Researcher: The target is a PTS EIIA type-2 domain-containing protein from Lactobacillus: MSDKQSTESKSSDDFFIKINVDQKITKKELFSLISKSVASKKKLSQKELFKSLQAREQVKNTSFGNGIAFPHIILEENVIPNLIICKLAQKIDEWKCPDSTAVDTCFILLISRKSQKNSPRIKRLIKIFRKFADKNVISKISQCQTAEEIEKYL

The starting binder is a nanobody: QVQLQESGGGLVQPGGSLRLSCAASGFTLSDASMSWVRQAPGEGREWVSGIMVILDTIDYADSVKGRFTIARDNVKNTLYLLMDSLKSDDTAVYYCAKSDDLPFVRSLERVDSWGQGTQVTVSS

The predicted pose of the binder on its target:
């Protein structure tokens, strides 16, 4: 069994995808790593995930401050939304925030253009993104060393 | 060049209503996250309401929720703030703000264009 409630709860509660990267990595290599990991977990095309990440970043750098960036994956196909938490042990020196900090933490939005804006998962994303406007929350997140620690503040 | 021009401010009694407008030029309104931000005398800037470009999600500060309504007219390229049940605490200069397409409507640090502001005064 892993009883039906536990299985459905775990499947519907897999809102966060957590990735910890210990090795030095470039921005492009990180996007490839994220795409591979997410493709495996979600049974999605790695190529399409990578393309979506690059396309968004080419419009405007998603770095925010305090070493934090907010890349986006927005797909045409219908997908269950997730927030990906990626923590880097070693910052990406060439990927700078407006405050001159180098990125070591990413929150990646995974949604579909077909997502319903009133759905529970979209409402949860909105609530989490409200927390990112709080500088105290951002400061605490920037001090975390793993994606699991970061999740506790969301 | 991006330009934002607010209008519709004025003097109103408590309990009154106003509609603020923000005429946008130099970009398509629906391609950006748009916000209303206010600054009361002697205070810092306070985010009031916004429309995120992603899924057109709308959000409000707790202090105005239920009283204010943000709206967008894409044909006129104009952002609105409908303010009902005004209180003396709502007295402020109200600014229209444009930010990139990040999902934070509340982050003032990501604003890349500001309007000149319009004064709202709620006399008690």
């Amino acid at each position: 069994m892993s009883d039906k409630q536990s299985t459905e709860s775990k499947s519907s509660d897999d809102f966060f995808i957590k990735i910890n990267v210990d090795q030095k990595i470039t921005k492009k290599e990180l996007f490839s790593l994220i795409s591979k990991s997410v493709a495996s977990k979600k049974k999605l095309s790695q190529k399409e995930l990578f393309k979506s990440l690059q396309a968004r970043e080419q419009v405007k750098n998603t770095s925010f401050g305090n070493g934090i960036a907010f890349p986006h994956i927005i797909l045409e196909e219908n997908v269950i939304p997730n927030l990906i938490i990626c923590k880097l042990a070693q910052k990406i020196d060439e990927w700078k925030c407006p405050d001159s900090t180098a990125v070591d933490t990413c929150f990646i939005l995974l949604i579909s253009r077909k997502s319903q804006k009133n759905s529970p998962r979209i409402k949860r994303l909105i609530k989490i993104f409200r927390k990112f406007a709080d500088k105290n929350v951002i400061s605490k997140i920037s001090q975390c060393q793993t994606a699991e620690e970061i999740e506790k503040y969301l | 060049q991006v330009q934002l021009q607010e209008s519709g401010g004025g003097l109103v009694q408590p309990g009154g209503s106003l509609r603020l407008s923000c005429a946008a030029s130099g970009f398509t309104l629906s391609d950006a996250s748009m916000s209303w931000v206010r600054q009361a005398p002697g205070e810092g800037r306070e985010w009031v309401s916004g429309i995120m470009v992603i899924l057109d999600t709308i959000d409000y500060a707790d202090s105005v929720k239920g009283r204010f309504t943000i709206a967008r007219d894409n044909v006129k390229n104009t952002l609105y703030l409908l303010m009902d049940s005004l209180k003396s605490d709502d007295t402020a200069v109200y600014y229209c703000a444009k930010s990139d397409d990040l999902p934070f409507v509340r982050s003032l640090e990501r604003v890349d264009s500001w309007g000149q502001g319009t004064q709202v005064t709620v006399s008690s």

Modeller: Every structure and every effect on binding described here comes from computation, not from an experiment.

Researcher: What happens with P103F and R110Y together?

Modeller: The mutant ranks lower, so the starting design remains the template. There, binder Pro103 rests against target His72 and Phe129, while binder Arg110 hydrogen-bonds to the backbone of target Ser63 and lies against Phe64. The mutant cannot be placed reliably, and neither aromatic replacement can be blamed separately.

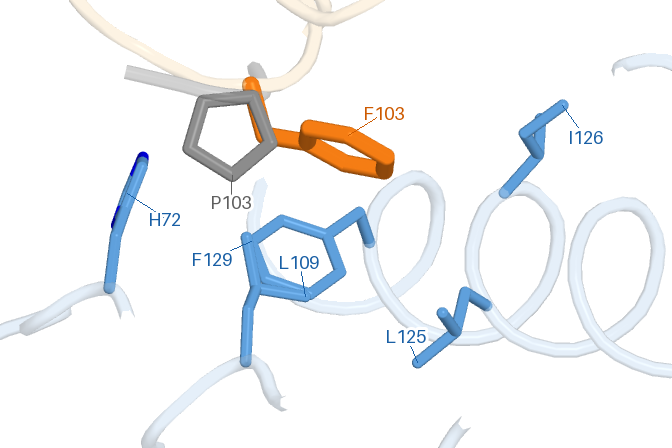
P103F near target His72 and Phe129, with the old side chain gray, the new one orange and target residues blue. Only one of the repeated predictions is pictured each time, with dashes for its possible hydrogen bonds; only those that persist from model to model count as bonds in the text.

Researcher: What about T57W with L102S?

Modeller: This pair is predicted to improve binding, and the mutant becomes the template. Binder Thr57 touches target Ile126, whereas the broad ring of Trp57 reaches Arg130 too. Binder Leu102 meets target Thr62 and His72, but serine only grazes His72. The nanobody shifts, gaining contacts that include a salt bridge from its Asp31 to target Arg113. This comparison alone cannot divide the credit.

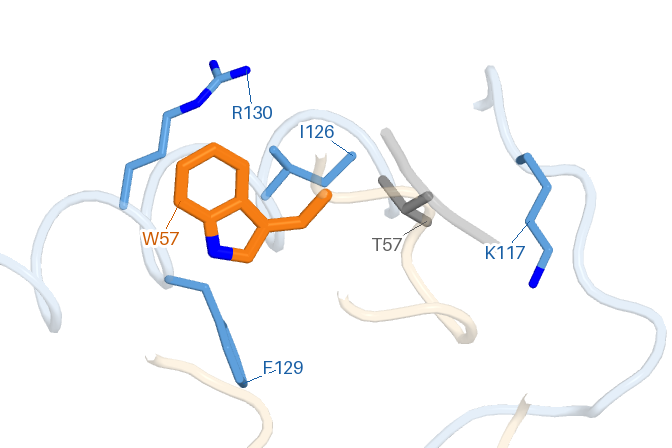
T57W beside target Ile126, Phe129 and Arg130.

Researcher: How does D112G fare?

Modeller: It ranks about the same, and the template keeps aspartate. Glycine gives up the salt bridge to target Lys60, while contacts appear elsewhere, including binder Trp57 against target Phe129. Either the bridge contributes little or those gains offset its loss.

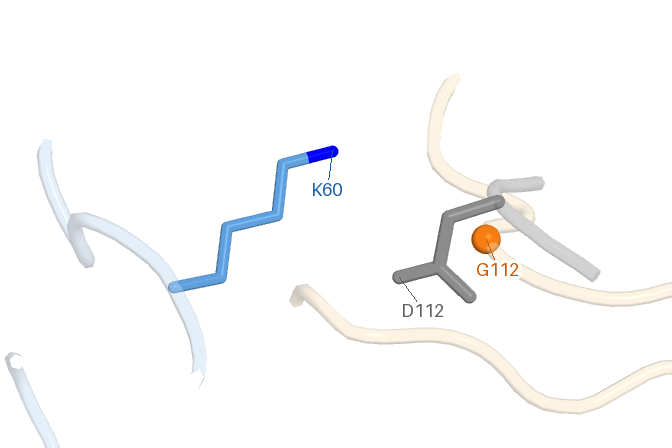
D112G with target Lys60.

Researcher: And I54F?

Modeller: That change is expected to hurt. Binder Ile54 sits against target Ile74 and Ile111 and forms a backbone hydrogen bond with Lys117. Phenylalanine keeps Ile74 and reaches Arg113, but loses the other contacts as the nanobody moves. The ring may fit these strand residues less well than a compact, branched side chain.

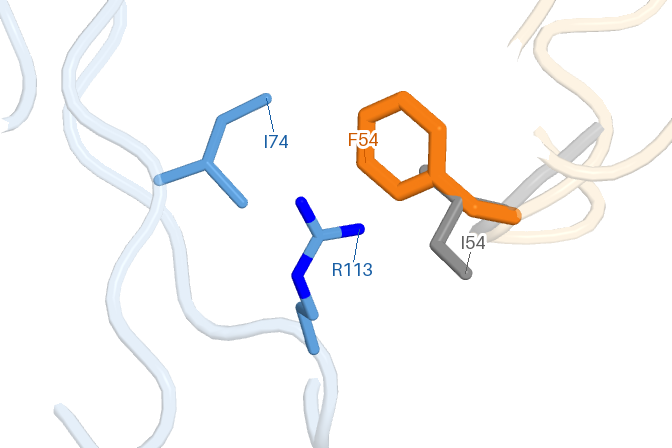
I54F near target Ile74 and Arg113, with the old binder overlaid on the new pose.

Researcher: What does R110F do?

Modeller: It ranks far lower. In the template, Arg110 of CDR3 only brushes the target loops around Lys60, Phe64 and Pro98, yet phenylalanine leaves no dependable binding geometry. Such light contacts do not explain so large an effect.

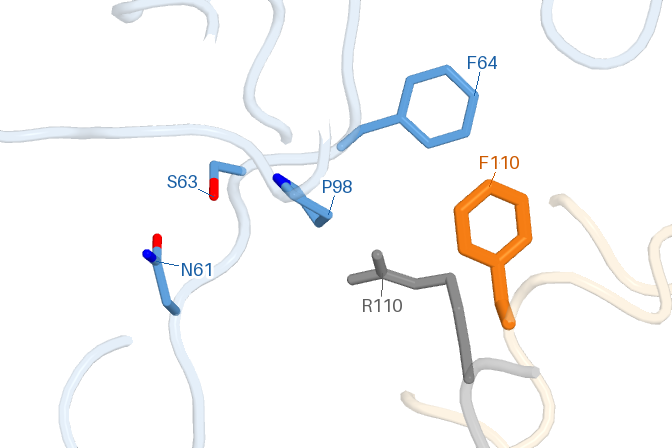
R110F with target Asn61, Ser63, Phe64 and Pro98.

Researcher: How about D31W, in CDR1?

Modeller: The mutant is predicted to bind much more weakly. Binder Asp31 forms a salt bridge with target Arg113, and with tryptophan there is no trustworthy model of the complex. A small acid probably suits this positive loop residue better than a bulky, neutral ring does.

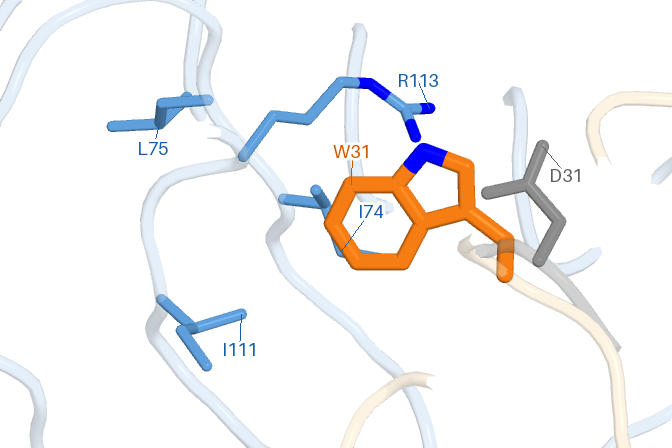
D31W overlaid on the template's pose, near target Ile74, Ile111 and Arg113.

Researcher: What is the effect of D100E?

Modeller: It is predicted to impair binding. Binder Asp100 makes a backbone hydrogen bond with target Arg56 and leans on Lys60. Glutamate instead lies against Arg56 and Val59 without that bond, and binder Asp112 loses its salt bridge to target Lys60. The charge is unchanged, so the extra length may be unsettling this part of CDR3.

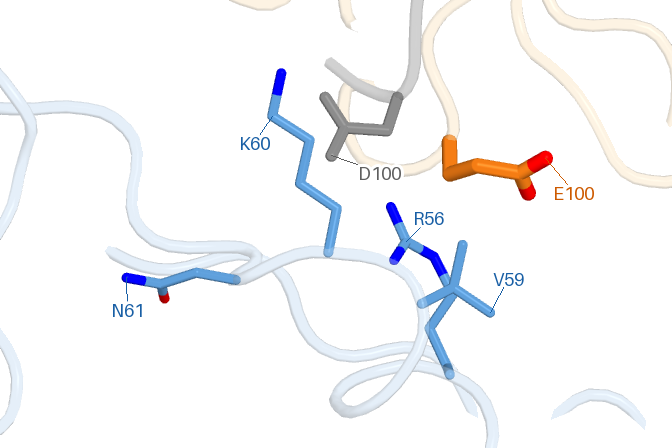
D100E among target Arg56, Val59 and Lys60.

Researcher: And V53D combined with L55I?

Modeller: Together they rank far lower, with no reliable placement on the target. In the template, binder Val53 hardly reaches target Lys117, while binder Leu55 nestles against the helix residues Ile122, Ile126 and Phe129. The added charge, the altered branching or both could be responsible.

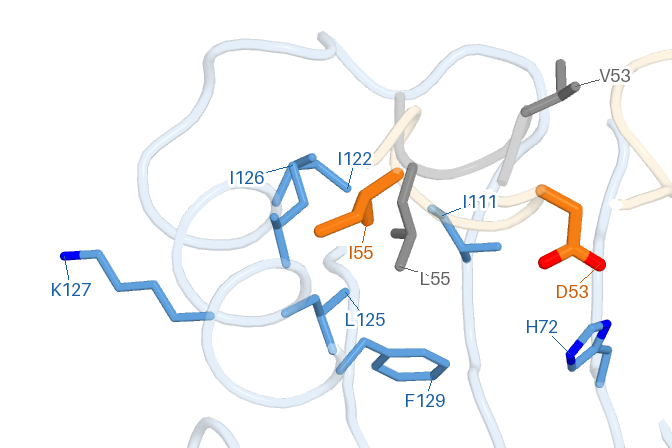
L55I and V53D overlaid on the template's pose, with target Ile122, Ile126 and Phe129.

Researcher: What does S102L give?

Modeller: It ranks higher and becomes the template. The restored leucine rests on target His72, which serine only skims, probably covering the ring better with its larger nonpolar surface. Other contacts rearrange, with binder Leu55 returning to target Ile111. This template differs from the start only by T57W, so the tryptophan can now be credited with a predicted gain of its own.

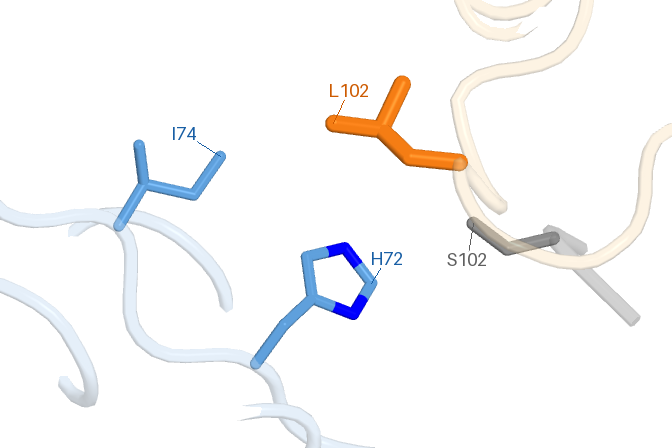
S102L beside target His72 and Ile74.

Researcher: How does D101M compare?

Modeller: Weaker binding is predicted. Binder Asp101 forms salt bridges with target Arg56 and Lys60 and also touches Phe64. Methionine lies against Thr62, Phe64 and Phe70, but cannot pair with either positive charge. The added nonpolar contact apparently does not repay that loss.

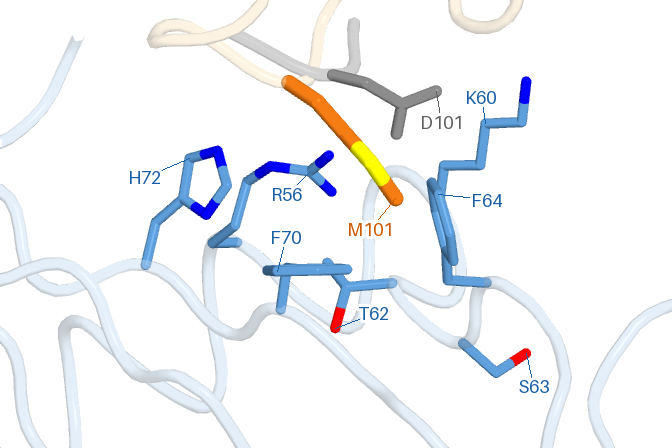
D101M with target Arg56, Lys60, Phe64 and Phe70.

Researcher: What about L55W together with D56Y?

Modeller: The pair is expected to hurt badly. In the template, binder Leu55 contacts target Ile111, and binder Asp56 lies against target Lys117. Two large rings may overcrowd this stretch of CDR2, but the mutant's position is too uncertain to show that, and their effects cannot be separated.

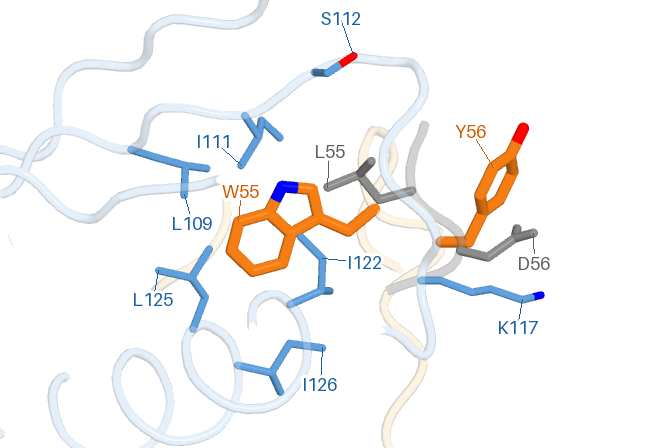
L55W and D56Y near target Ile111, Lys117 and Ile122.

Researcher: And W57Y with D100E?

Modeller: Predicted binding is essentially unchanged, and the template stays. Like tryptophan, binder Tyr57 covers target Ile126 and Phe129, though it trades Leu125 for Arg130. Binder Glu100 forms a salt bridge with target Arg56 in place of the backbone hydrogen bond. The nanobody shifts, and its Asp59 loses a salt bridge to target Arg130. D100E alone ranks lower in an earlier template, so gains and losses may be cancelling here.

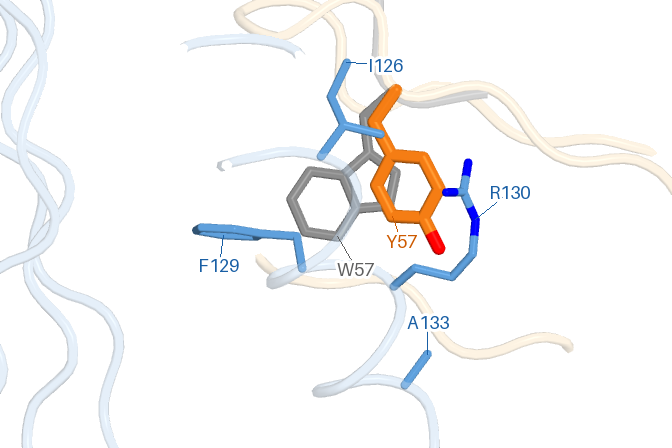
W57Y near target Ile126, Phe129 and Arg130, with the old binder overlaid on the new pose.

Researcher: What happens with S30R?

Modeller: It ranks level with the template and is not carried forward. Binder Ser30 only just reaches target Arg113, and arginine finds no lasting partner. A side chain at the rim can probably point into solvent at little cost.

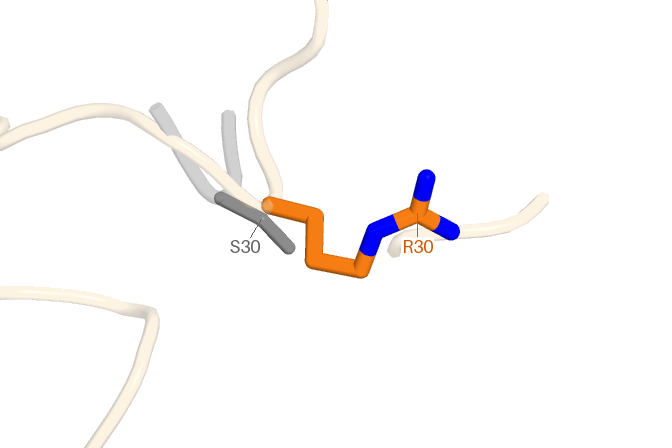
S30R, with no target residue near enough to be drawn.

Researcher: How does L55M fare?

Modeller: It is predicted to impair binding severely. Methionine retains leucine's contact with target Ile111 and adds Ile122, so the contacts do not account for the drop. One possibility is that a flexible, unbranched chain holds CDR2 in place less well.

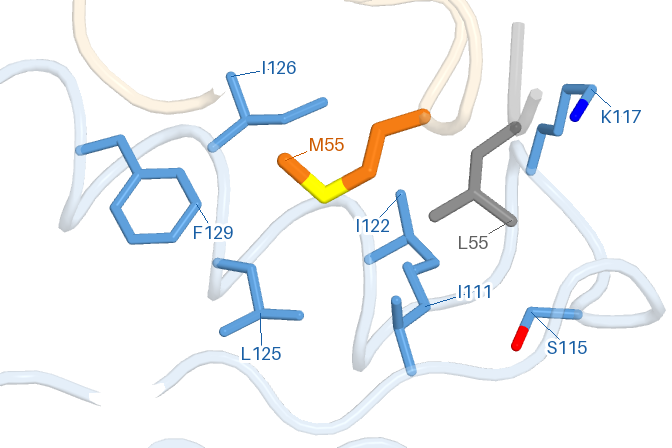
L55M among target Ile111, Ile122 and Ile126.

Researcher: What about D112E?

Modeller: This mutant ranks lower. Binder Asp112 lies against target Lys60 and pairs with its charge, whereas glutamate makes no stable contact. Glycine also loses the bridge, without a penalty in the earlier template, so that loss alone is a poor explanation. The longer side chain or the different template may matter.

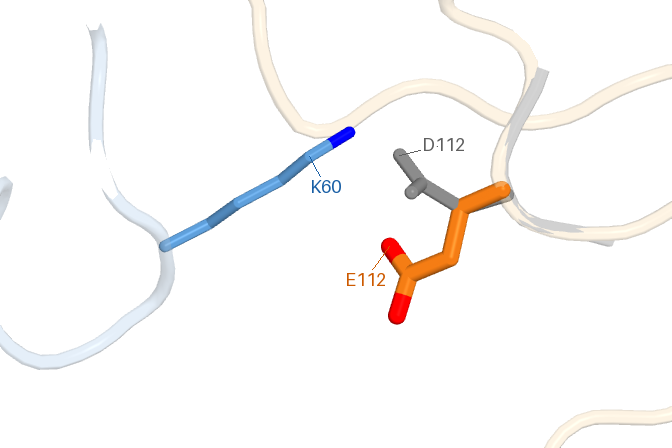
D112E with target Lys60.

Researcher: And L55F?

Modeller: Much weaker binding is expected. Phenylalanine keeps leucine's contact with target Ile111 and extends to Ser115, Lys117 and Ile122. Binder Asp56 also gains a salt bridge to target Lys117, although binder Phe104 leaves target Phe64. These contacts do not explain the size of the effect, but alongside L55M the result suggests that leucine's shape matters more than added reach.

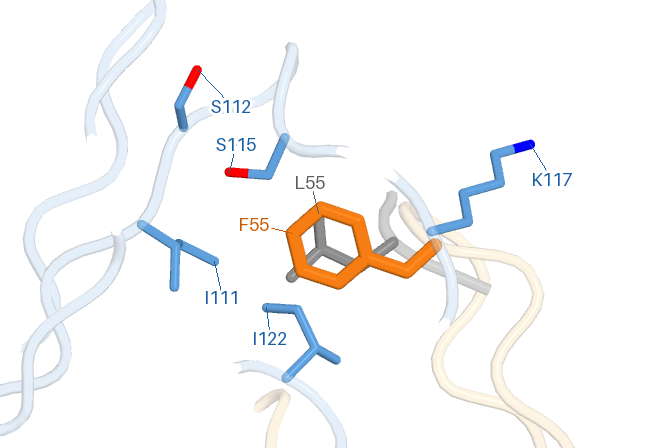
L55F beside target Ile111, Ser115, Lys117 and Ile122.

Researcher: What does P103H do?

Modeller: The mutant is predicted to bind more tightly and becomes the template. Binder Pro103 touches target His72, Leu109 and Phe129, while histidine settles among Phe64, Phe70 and Phe129. Neighbouring binder Phe104 gives up target Phe70 and Phe129, and binder Leu55 moves from target Ile111 to Leu125. Binder Met52 also gains target Phe129, and binder Ser30 hydrogen-bonds to target Arg113.

Histidine's small, flat ring may suit the aromatic cluster. That need not extend to other rings, since P103F appears only with R110Y, in a mutant that ranks lower.

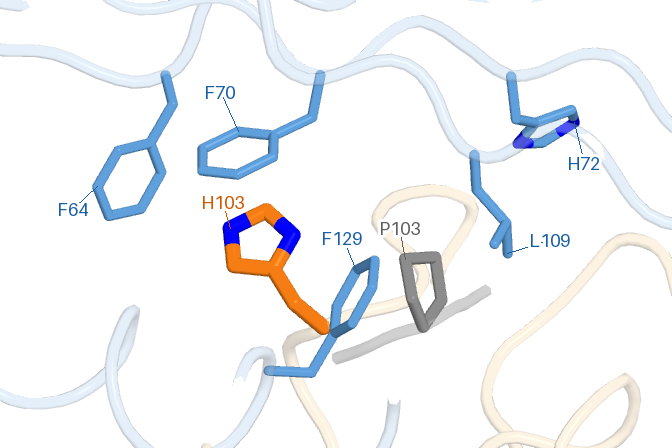
P103H with target Phe64, Phe70, His72 and Phe129.

Researcher: How about I54L?

Modeller: It ranks far lower. Leucine preserves the contacts with target Ile74 and Ile111 and the backbone hydrogen bond to Lys117, and it adds Arg113. However, the adjacent binder Leu55 loses target Leu125 and Ile126. Moving the branch point away from the backbone may disturb how CDR2 sits, which would also fit I54F.

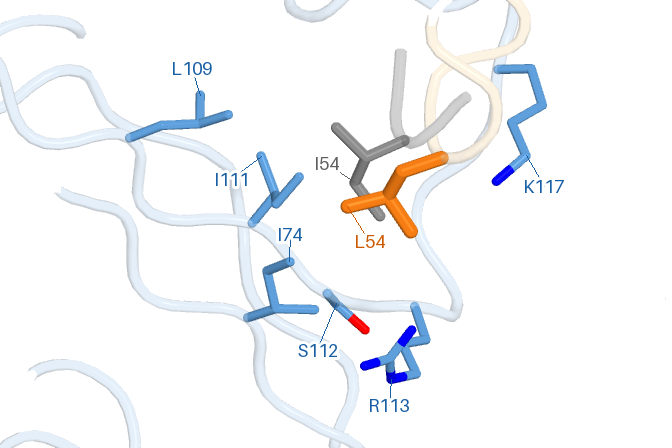
I54L near target Ile74, Ile111, Arg113 and Lys117.

Researcher: Which design ranks highest overall?

Modeller: The template carrying T57W and P103H, with Leu102 restored. It ranks far higher than the start, and its interface is predicted with confidence.

Its sequence is: QVQLQESGGGLVQPGGSLRLSCAASGFTLSDASMSWVRQAPGEGREWVSGIMVILDWIDYADSVKGRFTIARDNVKNTLYLLMDSLKSDDTAVYYCAKSDDLHFVRSLERVDSWGQGTQVTVSS

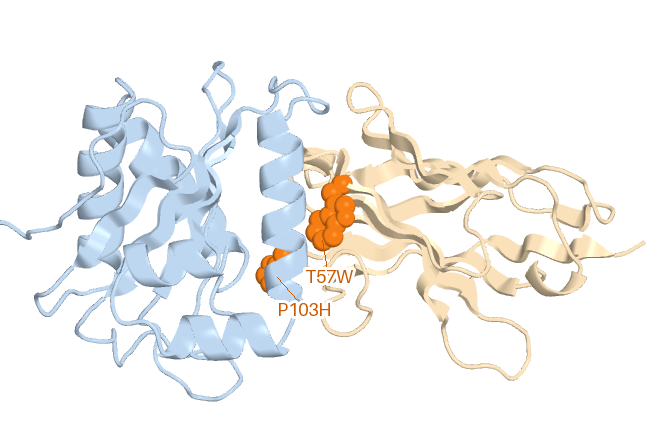
The whole final complex, with the target pale blue, the binder pale orange, and binder Trp57 and His103 as orange spheres.

Researcher: What does this target want from a binder?

Modeller: The predictions favor a closely fitted, largely nonpolar core bordered by acidic residues. In CDR2, that means Ile54 against target Ile74 and Ile111, Leu55 along the target helix from Ile122 to Phe129, and a broad ring at 57, with tryptophan best supported, over target Ile126, Phe129 and Arg130. In CDR3, they favor Leu102 on target His72 and His103 among target Phe64, Phe70 and Phe129.

Around that core, binder aspartates meet the target's positive charges: Asp31 pairs with Arg113, Asp59 with Arg130, and Asp101 with Arg56 and Lys60. Binder Arg110, beside target Phe64, is also worth keeping, whereas position 30 tolerates arginine and 112 tolerates glycine.

The predictions argue against replacing the acids at 31 or 101 with nonpolar groups, lengthening Asp100 or Asp112 as a lone change, or putting an aromatic ring at 110. They are especially strict about shape at 54 and 55, where even I54L and L55M are expected to weaken binding greatly.